The target is an EthD domain-containing protein from Mycobacterium, and the binder is a 72-residue minibinder.

Target sequence: MPHAIMLAFTQPTSPESEEAFNDWYSNKHIRDLVTIPGVIAATRYEIAHDVETLPGVGGPEQKYLAIYEIEGETDADLESFAETLRNALTDGTADISVHLDMTRLGASLCLPLTERLERAATTETSPA

Starting binder sequence: GSSSGGVLTPEEYDEVMDLFEFAKRKMAEYAEKIRELKASPDYDEDEYRNLVAEKKYYVDIAFDMLRRLQRQ

Here is the predicted structure of the unmutated complex.
Amino acid sequence: MPHAIMLAFTQPTSPESEEAFNDWYSNKHIRDLVTIPGVIAATRYEIAHDVETLPGVGGPEQKYLAIYEIEGETDADLESFAETLRNALTDGTADISVHLDMTRLGASLCLPLTERLERAATTETSPA
Amino acid sequence: GSSSGGVLTPEEYDEVMDLFEFAKRKMAEYAEKIRELKASPDYDEDEYRNLVAEKKYYVDIAFDMLRRLQRQ
Repeated sequence: MPHAIMLAFTQPTSPESEEAFNDWYSNKHIRDLVTIPGVIAATRYEIAHDVETLPGVGGPEQKYLAIYEIEGETDADLESFAETLRNALTDGTADISVHLDMTRLGASLCLPLTERLERAATTETSPA
Repeated sequence: GSSSGGVLTPEEYDEVMDLFEFAKRKMAEYAEKIRELKASPDYDEDEYRNLVAEKKYYVDIAFDMLRRLQRQ
């Protein structure tokens, strides 16, 4: 089974704070969060709002997404992780920048429902 | 007060917003102080615990105020 994940949808407080926000998040925050017990890996993304995925289908409003792979198999494990995260935000492990727009912050914990499904690599083609 | 269902008056909203922004600045200040303290090879554990408690106080305020703002 794949790992559980935490999704963090974020954006800066303003266009003027965006450079500082990205510097803090990419170079400090995500590295701090990876040290939290239960965090396995993390990757940060810019949401491609200029690309329409499907006609008329909207997405999140935030500009950025961080995906954290975390340990956990049950809702109780996720609740325990959430407590650990809250403690890390208070005890000096991790910080929230003044440049983060907390009013537009989205955060979710998710359990896997399937195995990791990969496209089959066994299609035989003649070498060119 | 006299608010019904958590609705804030304009004056209350401004006060909540001000406290939220103040708490955000204070939690960042204490986060920096904690980082500076822990850079010392022999930091004072009691001072560390005091700074963590101060940071927690403002983190809790920031999220409490955020919850009130988002109920509008």

Every structure and every effect described here is computed; no experiment has yet tested any of them.

K24, on the binder's first helix, hydrogen-bonds through its side chain to the backbone of target V98 and L100, and also lies against target V98 and M102. The first mutant carries the change K24->N. Does it represent an improvement in binding to the target?

No, a regression, and a large one by prediction. The model no longer places the binder confidently, so there are no new contacts to read for N24. Asparagine is shorter than lysine and has no charge, so it may fail to replace what K24 does, but the contacts alone cannot show why the loss is so large. The parent sequence keeps K24.

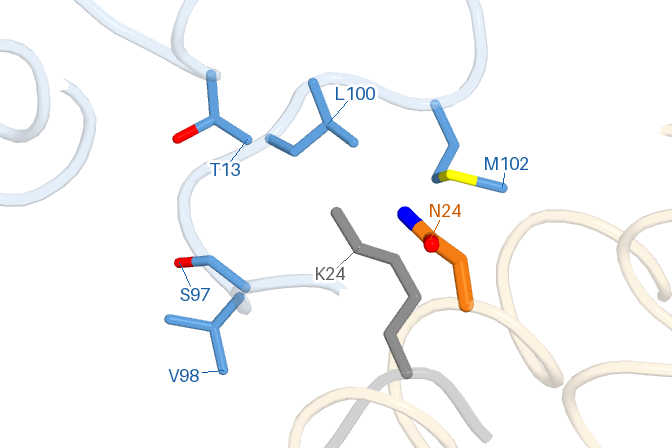
Close-up of K24->N, with the old side chain in gray, the new one in orange and target residues T13, S97, V98, L100 and M102 in blue. In every panel, a dashed line is a polar contact in that particular model; the discussion ignores those that don't recur across predictions.

Y48 sits on the binder's second helix, where it makes only slight contact with target D91, a loop residue. The next mutant has Y48->H. What does this change do to the strength of the complex?

Nothing notable, according to the prediction. H48 touches target D91 as lightly as the tyrosine does. With so little contact on either side of the change, there is probably little to gain or lose. The parent sequence stays as it is.

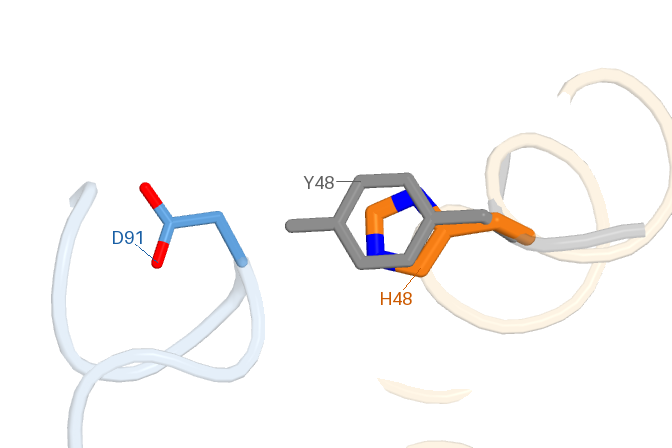
Close-up of Y48->H, with target residue D91.

R25, on the binder's first helix, only grazes target V98. The change R25->E swaps a positive charge for a negative one. Relative to the parent sequence, is this mutant a tighter or a looser binder of the target?

Neither; the predicted affinity matches the parent's. E25 grazes target V98 just as R25 does. V98 has an uncharged side chain, which may be why reversing the charge beside it matters so little. R25 stays.

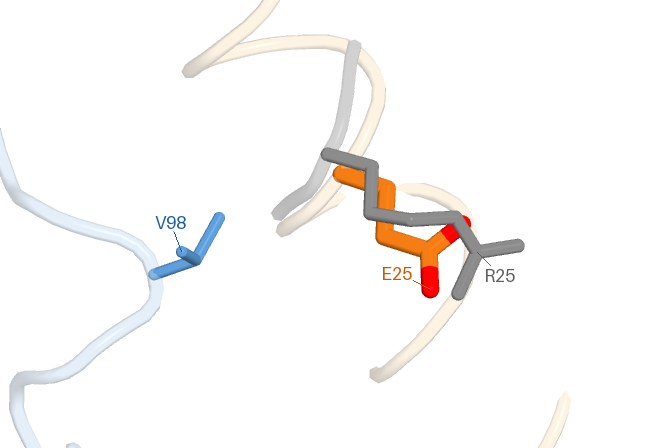
Close-up of R25->E, with target residue V98.

V59 is on the binder's second helix and rests against T90, on a helix of the target. The change V59->F puts a large aromatic ring in place of a small branched side chain. Does it make this binder a weaker binder of the target?

No, a stronger one, by a plain margin in the prediction. F59 still covers target T90 and now reaches target L89 as well. The likely reason is size: the larger nonpolar side chain can bury more of the target's surface. This mutant becomes the parent sequence, so F59 is carried forward.

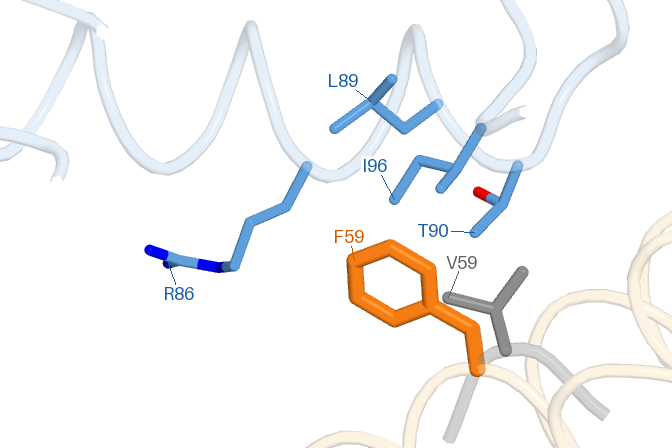
Close-up of V59->F, with target residues R86, L89, T90 and I96.

In this new parent sequence, binder Y48 is more engaged than before: its side chain hydrogen-bonds to the backbone of target D91 and rests against that residue. The change Y48->F removes only the hydroxyl group. Would it disrupt binding to the target?

No, binding looks undisturbed in the prediction. F48 keeps only a light touch on target D91, and the hydrogen bond is gone. That bond seems to add little to the modelled binding, perhaps because it lies at a lightly covered spot. Y48 stays in the parent sequence.

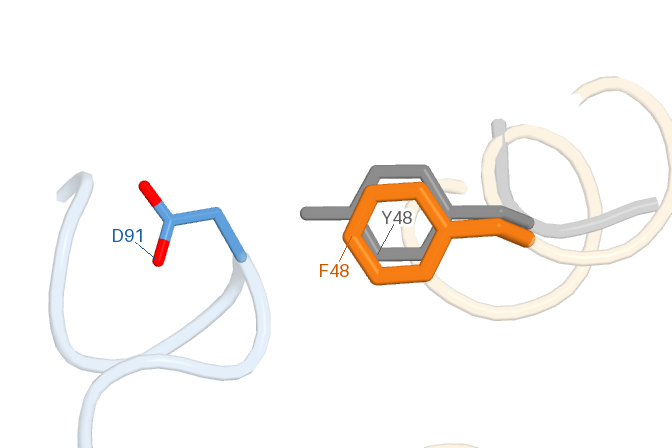
Close-up of Y48->F, with target residue D91.

M27, on the binder's first helix, sits against target I96, a nonpolar loop residue. The next mutant has M27->F. In which direction does this change push binding?

Downward, by a plain step, the model predicts. F27 still meets target I96, but nearby binder K24 loses its hydrogen bond to the backbone of target V98. A rigid aromatic ring may fit less easily here than methionine's flexible chain. The parent sequence keeps M27.

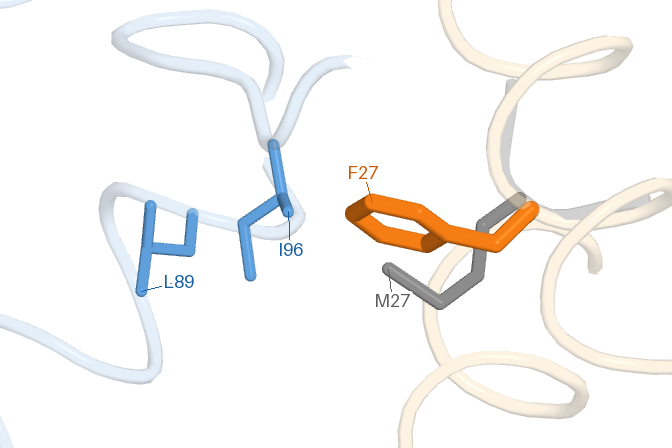
Close-up of M27->F, with target residues L89 and I96.

K55, on the binder's second helix, has several roles. Its side chain hydrogen-bonds to the backbone of target L89 and A94, forms a salt bridge with target D95 and lies along target T90. The change is K55->L. Does this mutant represent an improvement in binding to the target?

No, it is a predicted regression, and a large one. The binder no longer settles into a trustworthy position, so L55 has no contacts to report. Leucine is nonpolar and uncharged, so it cannot form the salt bridge or the hydrogen bonds, and this is the probable cause. K55 stays.

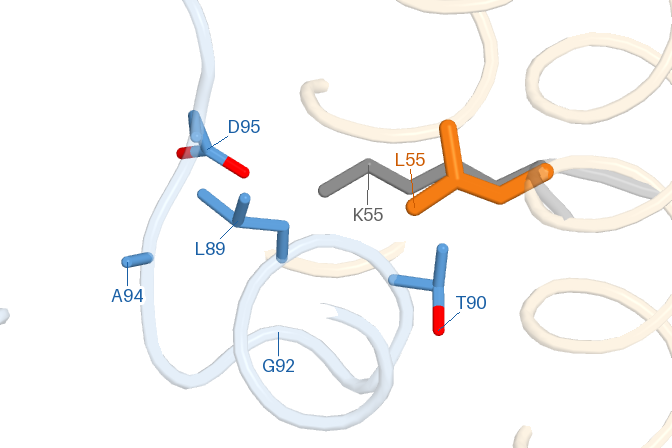
Close-up of K55->L, with the mutant laid onto the earlier design's pose and target residues L89, T90, G92, A94 and D95.

L66, near the end of the binder's second helix, nestles against M102 and T103 in a target loop. The change L66->F keeps the side chain nonpolar but makes it larger. What does it do to the strength of the complex?

It weakens it greatly, by prediction. Here too the modelled placement is too uncertain for F66's contacts to be read. Since the nonpolar character is kept, the added bulk is the likelier problem. The parent sequence keeps L66.

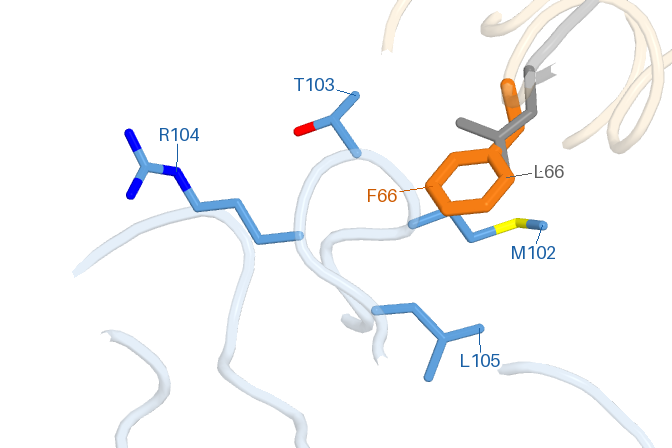
Close-up of L66->F, with target residues M102, T103, R104 and L105.

Position 24 on the binder's first helix comes up again. K24 still hydrogen-bonds to the backbone of target V98 and L100 and lies against target V98 and M102. The change K24->A cuts the side chain down to a single methyl group. Relative to the parent sequence, is this mutant a tighter or a looser binder of the target?

Neither; the predicted affinity is about the same. A24 keeps only a faint contact with target M102, while binder M27 now reaches that methionine too, which may make up for part of the loss. So losing lysine's contacts is not costly in itself, and the steep drop with K24->N remains unexplained, though that mutant was built with V59 rather than F59. K24 stays.

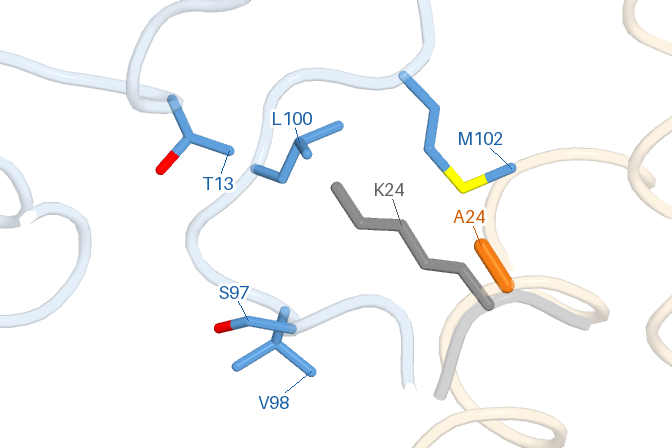
Close-up of K24->A, with target residues T13, S97, V98, L100 and M102.

F59, on the binder's second helix, covers target L89 and T90. The change F59->A removes the ring. Does it make this binder a weaker binder of the target?

Yes, much weaker, the model predicts. The binder's position is no longer modelled with confidence, and A59 shows no dependable contacts. Alanine is probably too small to fill the space beside the target's helix. F59 stays in the parent sequence.

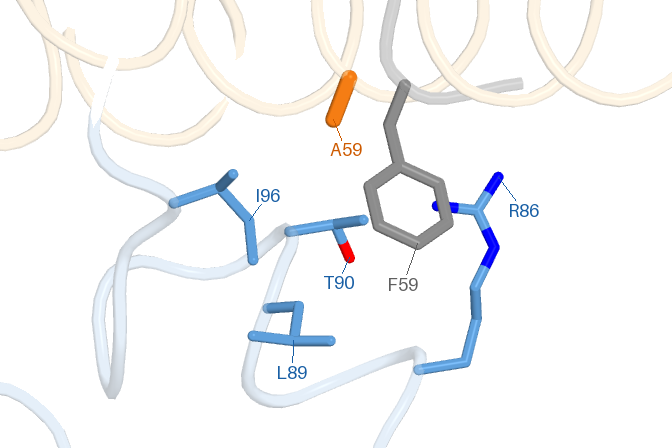
Close-up of F59->A, with target residues R86, L89, T90 and I96.

Binder K55 still has its salt bridge to target D95, its hydrogen bonds to the backbone of target L89 and A94, and its contact with target T90. This time the change is K55->A. Would it disrupt binding to the target?

Yes, binding is severely disrupted in the prediction, and again no reliable arrangement remains from which to read contacts. Alanine and leucine differ in size but fare equally badly here. What both lack is lysine's charge and its ability to hydrogen-bond, so those are the likely needs. The parent sequence keeps K55.

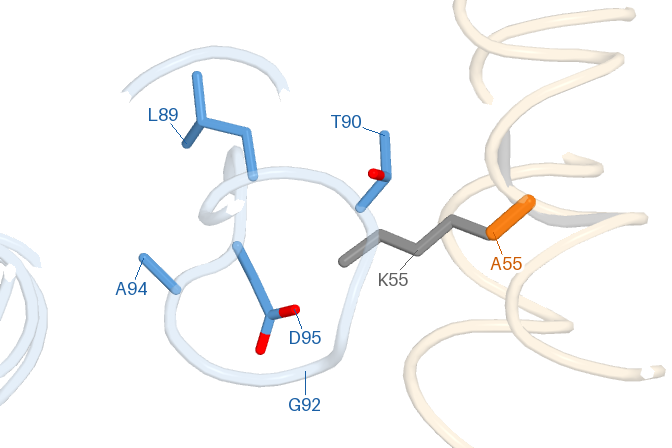
Close-up of K55->A, with the mutant laid onto the earlier design's pose and target residues L89, T90, G92, A94 and D95.

A28, on the binder's first helix, has just a light contact with target V98. The change A28->L offers a larger nonpolar side chain. In which direction does it push binding?

Upward, and by a large predicted step. L28 now sits firmly against target V98. Elsewhere, binder K56 gains a hydrogen bond to target N87 but comes near the like charge of target R86, while binder D60 forms a salt bridge with R86. Some contacts go: K24's hydrogen bond to target V98, K55's to target A94, and A31's touch on target D95. The likely gain is the better nonpolar cover over V98. L28 joins F59 in the parent sequence.

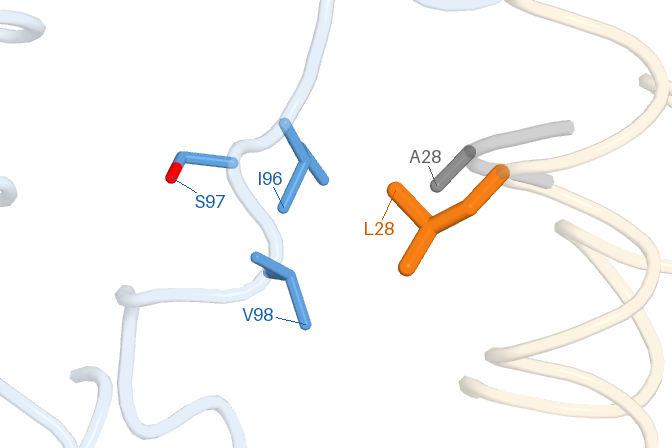
Close-up of A28->L, with target residues I96, S97 and V98.

Binder L66 still rests against target M102 and T103. The change L66->V makes this nonpolar side chain slightly smaller. Does the mutant represent an improvement in binding to the target?

Yes, a plain improvement in the prediction. V66 touches the same two target residues. Around it, binder K24 regains its hydrogen bond to the backbone of target V98 and its contact with that residue, and binder Q70 hydrogen-bonds to the backbone of target T103. A smaller side chain may let the helix end sit more comfortably, which also agrees with the poor result for phenylalanine. V66 enters the parent sequence.

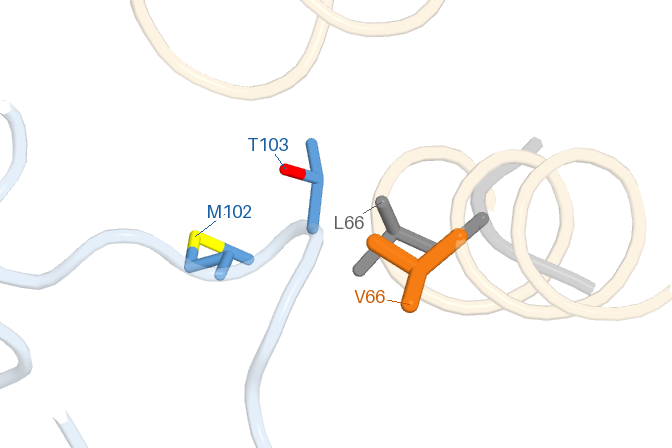
Close-up of L66->V, with target residues M102 and T103.

Binder F59 now lies against three residues of the target's helix: R86, L89 and T90. The change F59->V puts back the starting residue, but beside L28 and V66. What does it do to the strength of the complex?

It weakens it, plainly though not drastically, by prediction. V59 holds on to target T90 alone. Binder K56 loses its hydrogen bond to target N87 and its closeness to R86, and binder K24 loses its contact with target M102. Valine's smaller surface is the likely reason. F59 stays.

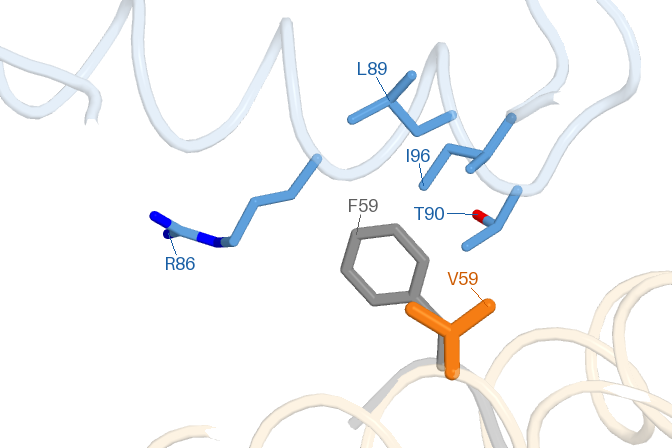
Close-up of F59->V, with target residues R86, L89, T90 and I96.

At the same place, where binder F59 covers target R86, L89 and T90, the next change is F59->Y, which keeps the ring and adds a hydroxyl group. Relative to the parent sequence, is this mutant a tighter or a looser binder of the target?

Neither; the predicted affinity is unchanged. Y59 keeps all three contacts and adds target I96, yet gains nothing clear from it. The aromatic ring is common to both residues and probably does most of the work. The parent sequence keeps F59.

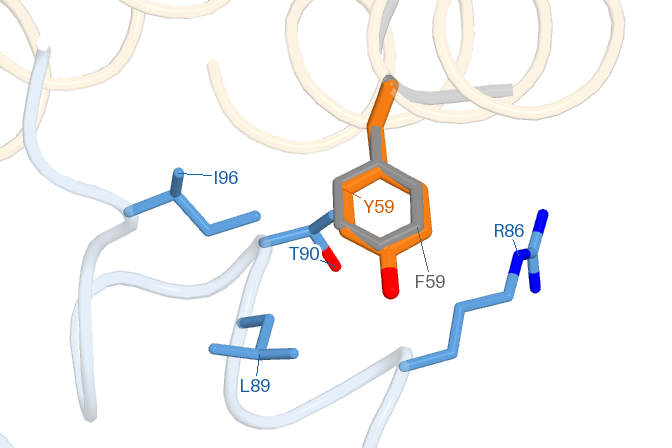
Close-up of F59->Y, with target residues R86, L89, T90 and I96.

Binder L28 sits against target V98. The change L28->M swaps a branched nonpolar side chain for a straighter, more flexible one. Does it make this binder a weaker binder of the target?

No, predicted binding is essentially unchanged. M28 touches target I96 as well as V98, and binder K56 shifts its contact from target N87 to R86. Both side chains are nonpolar and similar in size, which probably explains the tie. L28 stays.

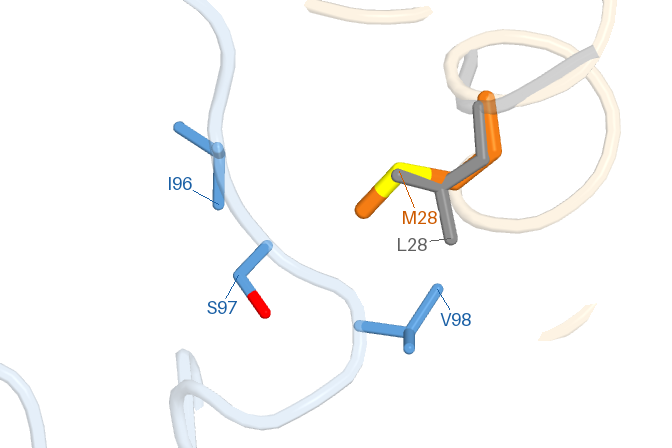
Close-up of L28->M, with target residues I96, S97 and V98.

The best design overall is therefore the parent sequence with V59->F, A28->L and L66->V together, and it is predicted to bind far better than the starting binder.

Final binder sequence: GSSSGGVLTPEEYDEVMDLFEFAKRKMLEYAEKIRELKASPDYDEDEYRNLVAEKKYYFDIAFDMVRRLQRQ

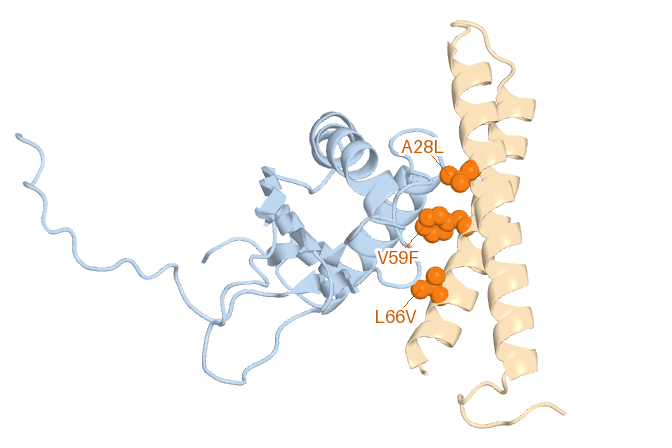
The whole final complex, with the target in pale blue, the binder in pale orange and the side chains that differ from the start as orange spheres.

What, then, does this target want from a binder? The predictions favor two helices that lay nonpolar side chains over the target's loop residues I96, V98, M102 and T103 and its helix residues L89 and T90, with a few well-placed charges among them.

Position 59 wants an aromatic ring: phenylalanine and tyrosine do equally well, valine is weaker and alanine far weaker. Position 28 wants a medium-sized nonpolar side chain, leucine or methionine, rather than alanine. Position 66 favors valine over leucine, and phenylalanine is best avoided. Position 27 favors methionine over phenylalanine, so more bulk is not always better.

Position 55 needs its lysine, opposite target D95; neither nonpolar replacement is tolerated in the model. Position 24 is less clear: alanine matches lysine, while asparagine, tried in an earlier parent sequence, does badly. Positions 25 and 48 tolerate the changes tried, so they offer little leverage.

Binder F20, R35, V52, D60, F63 and Q70 also touch the target in the final model. None of them was changed, so their importance is only inferred from their contacts, and keeping them is the cautious choice.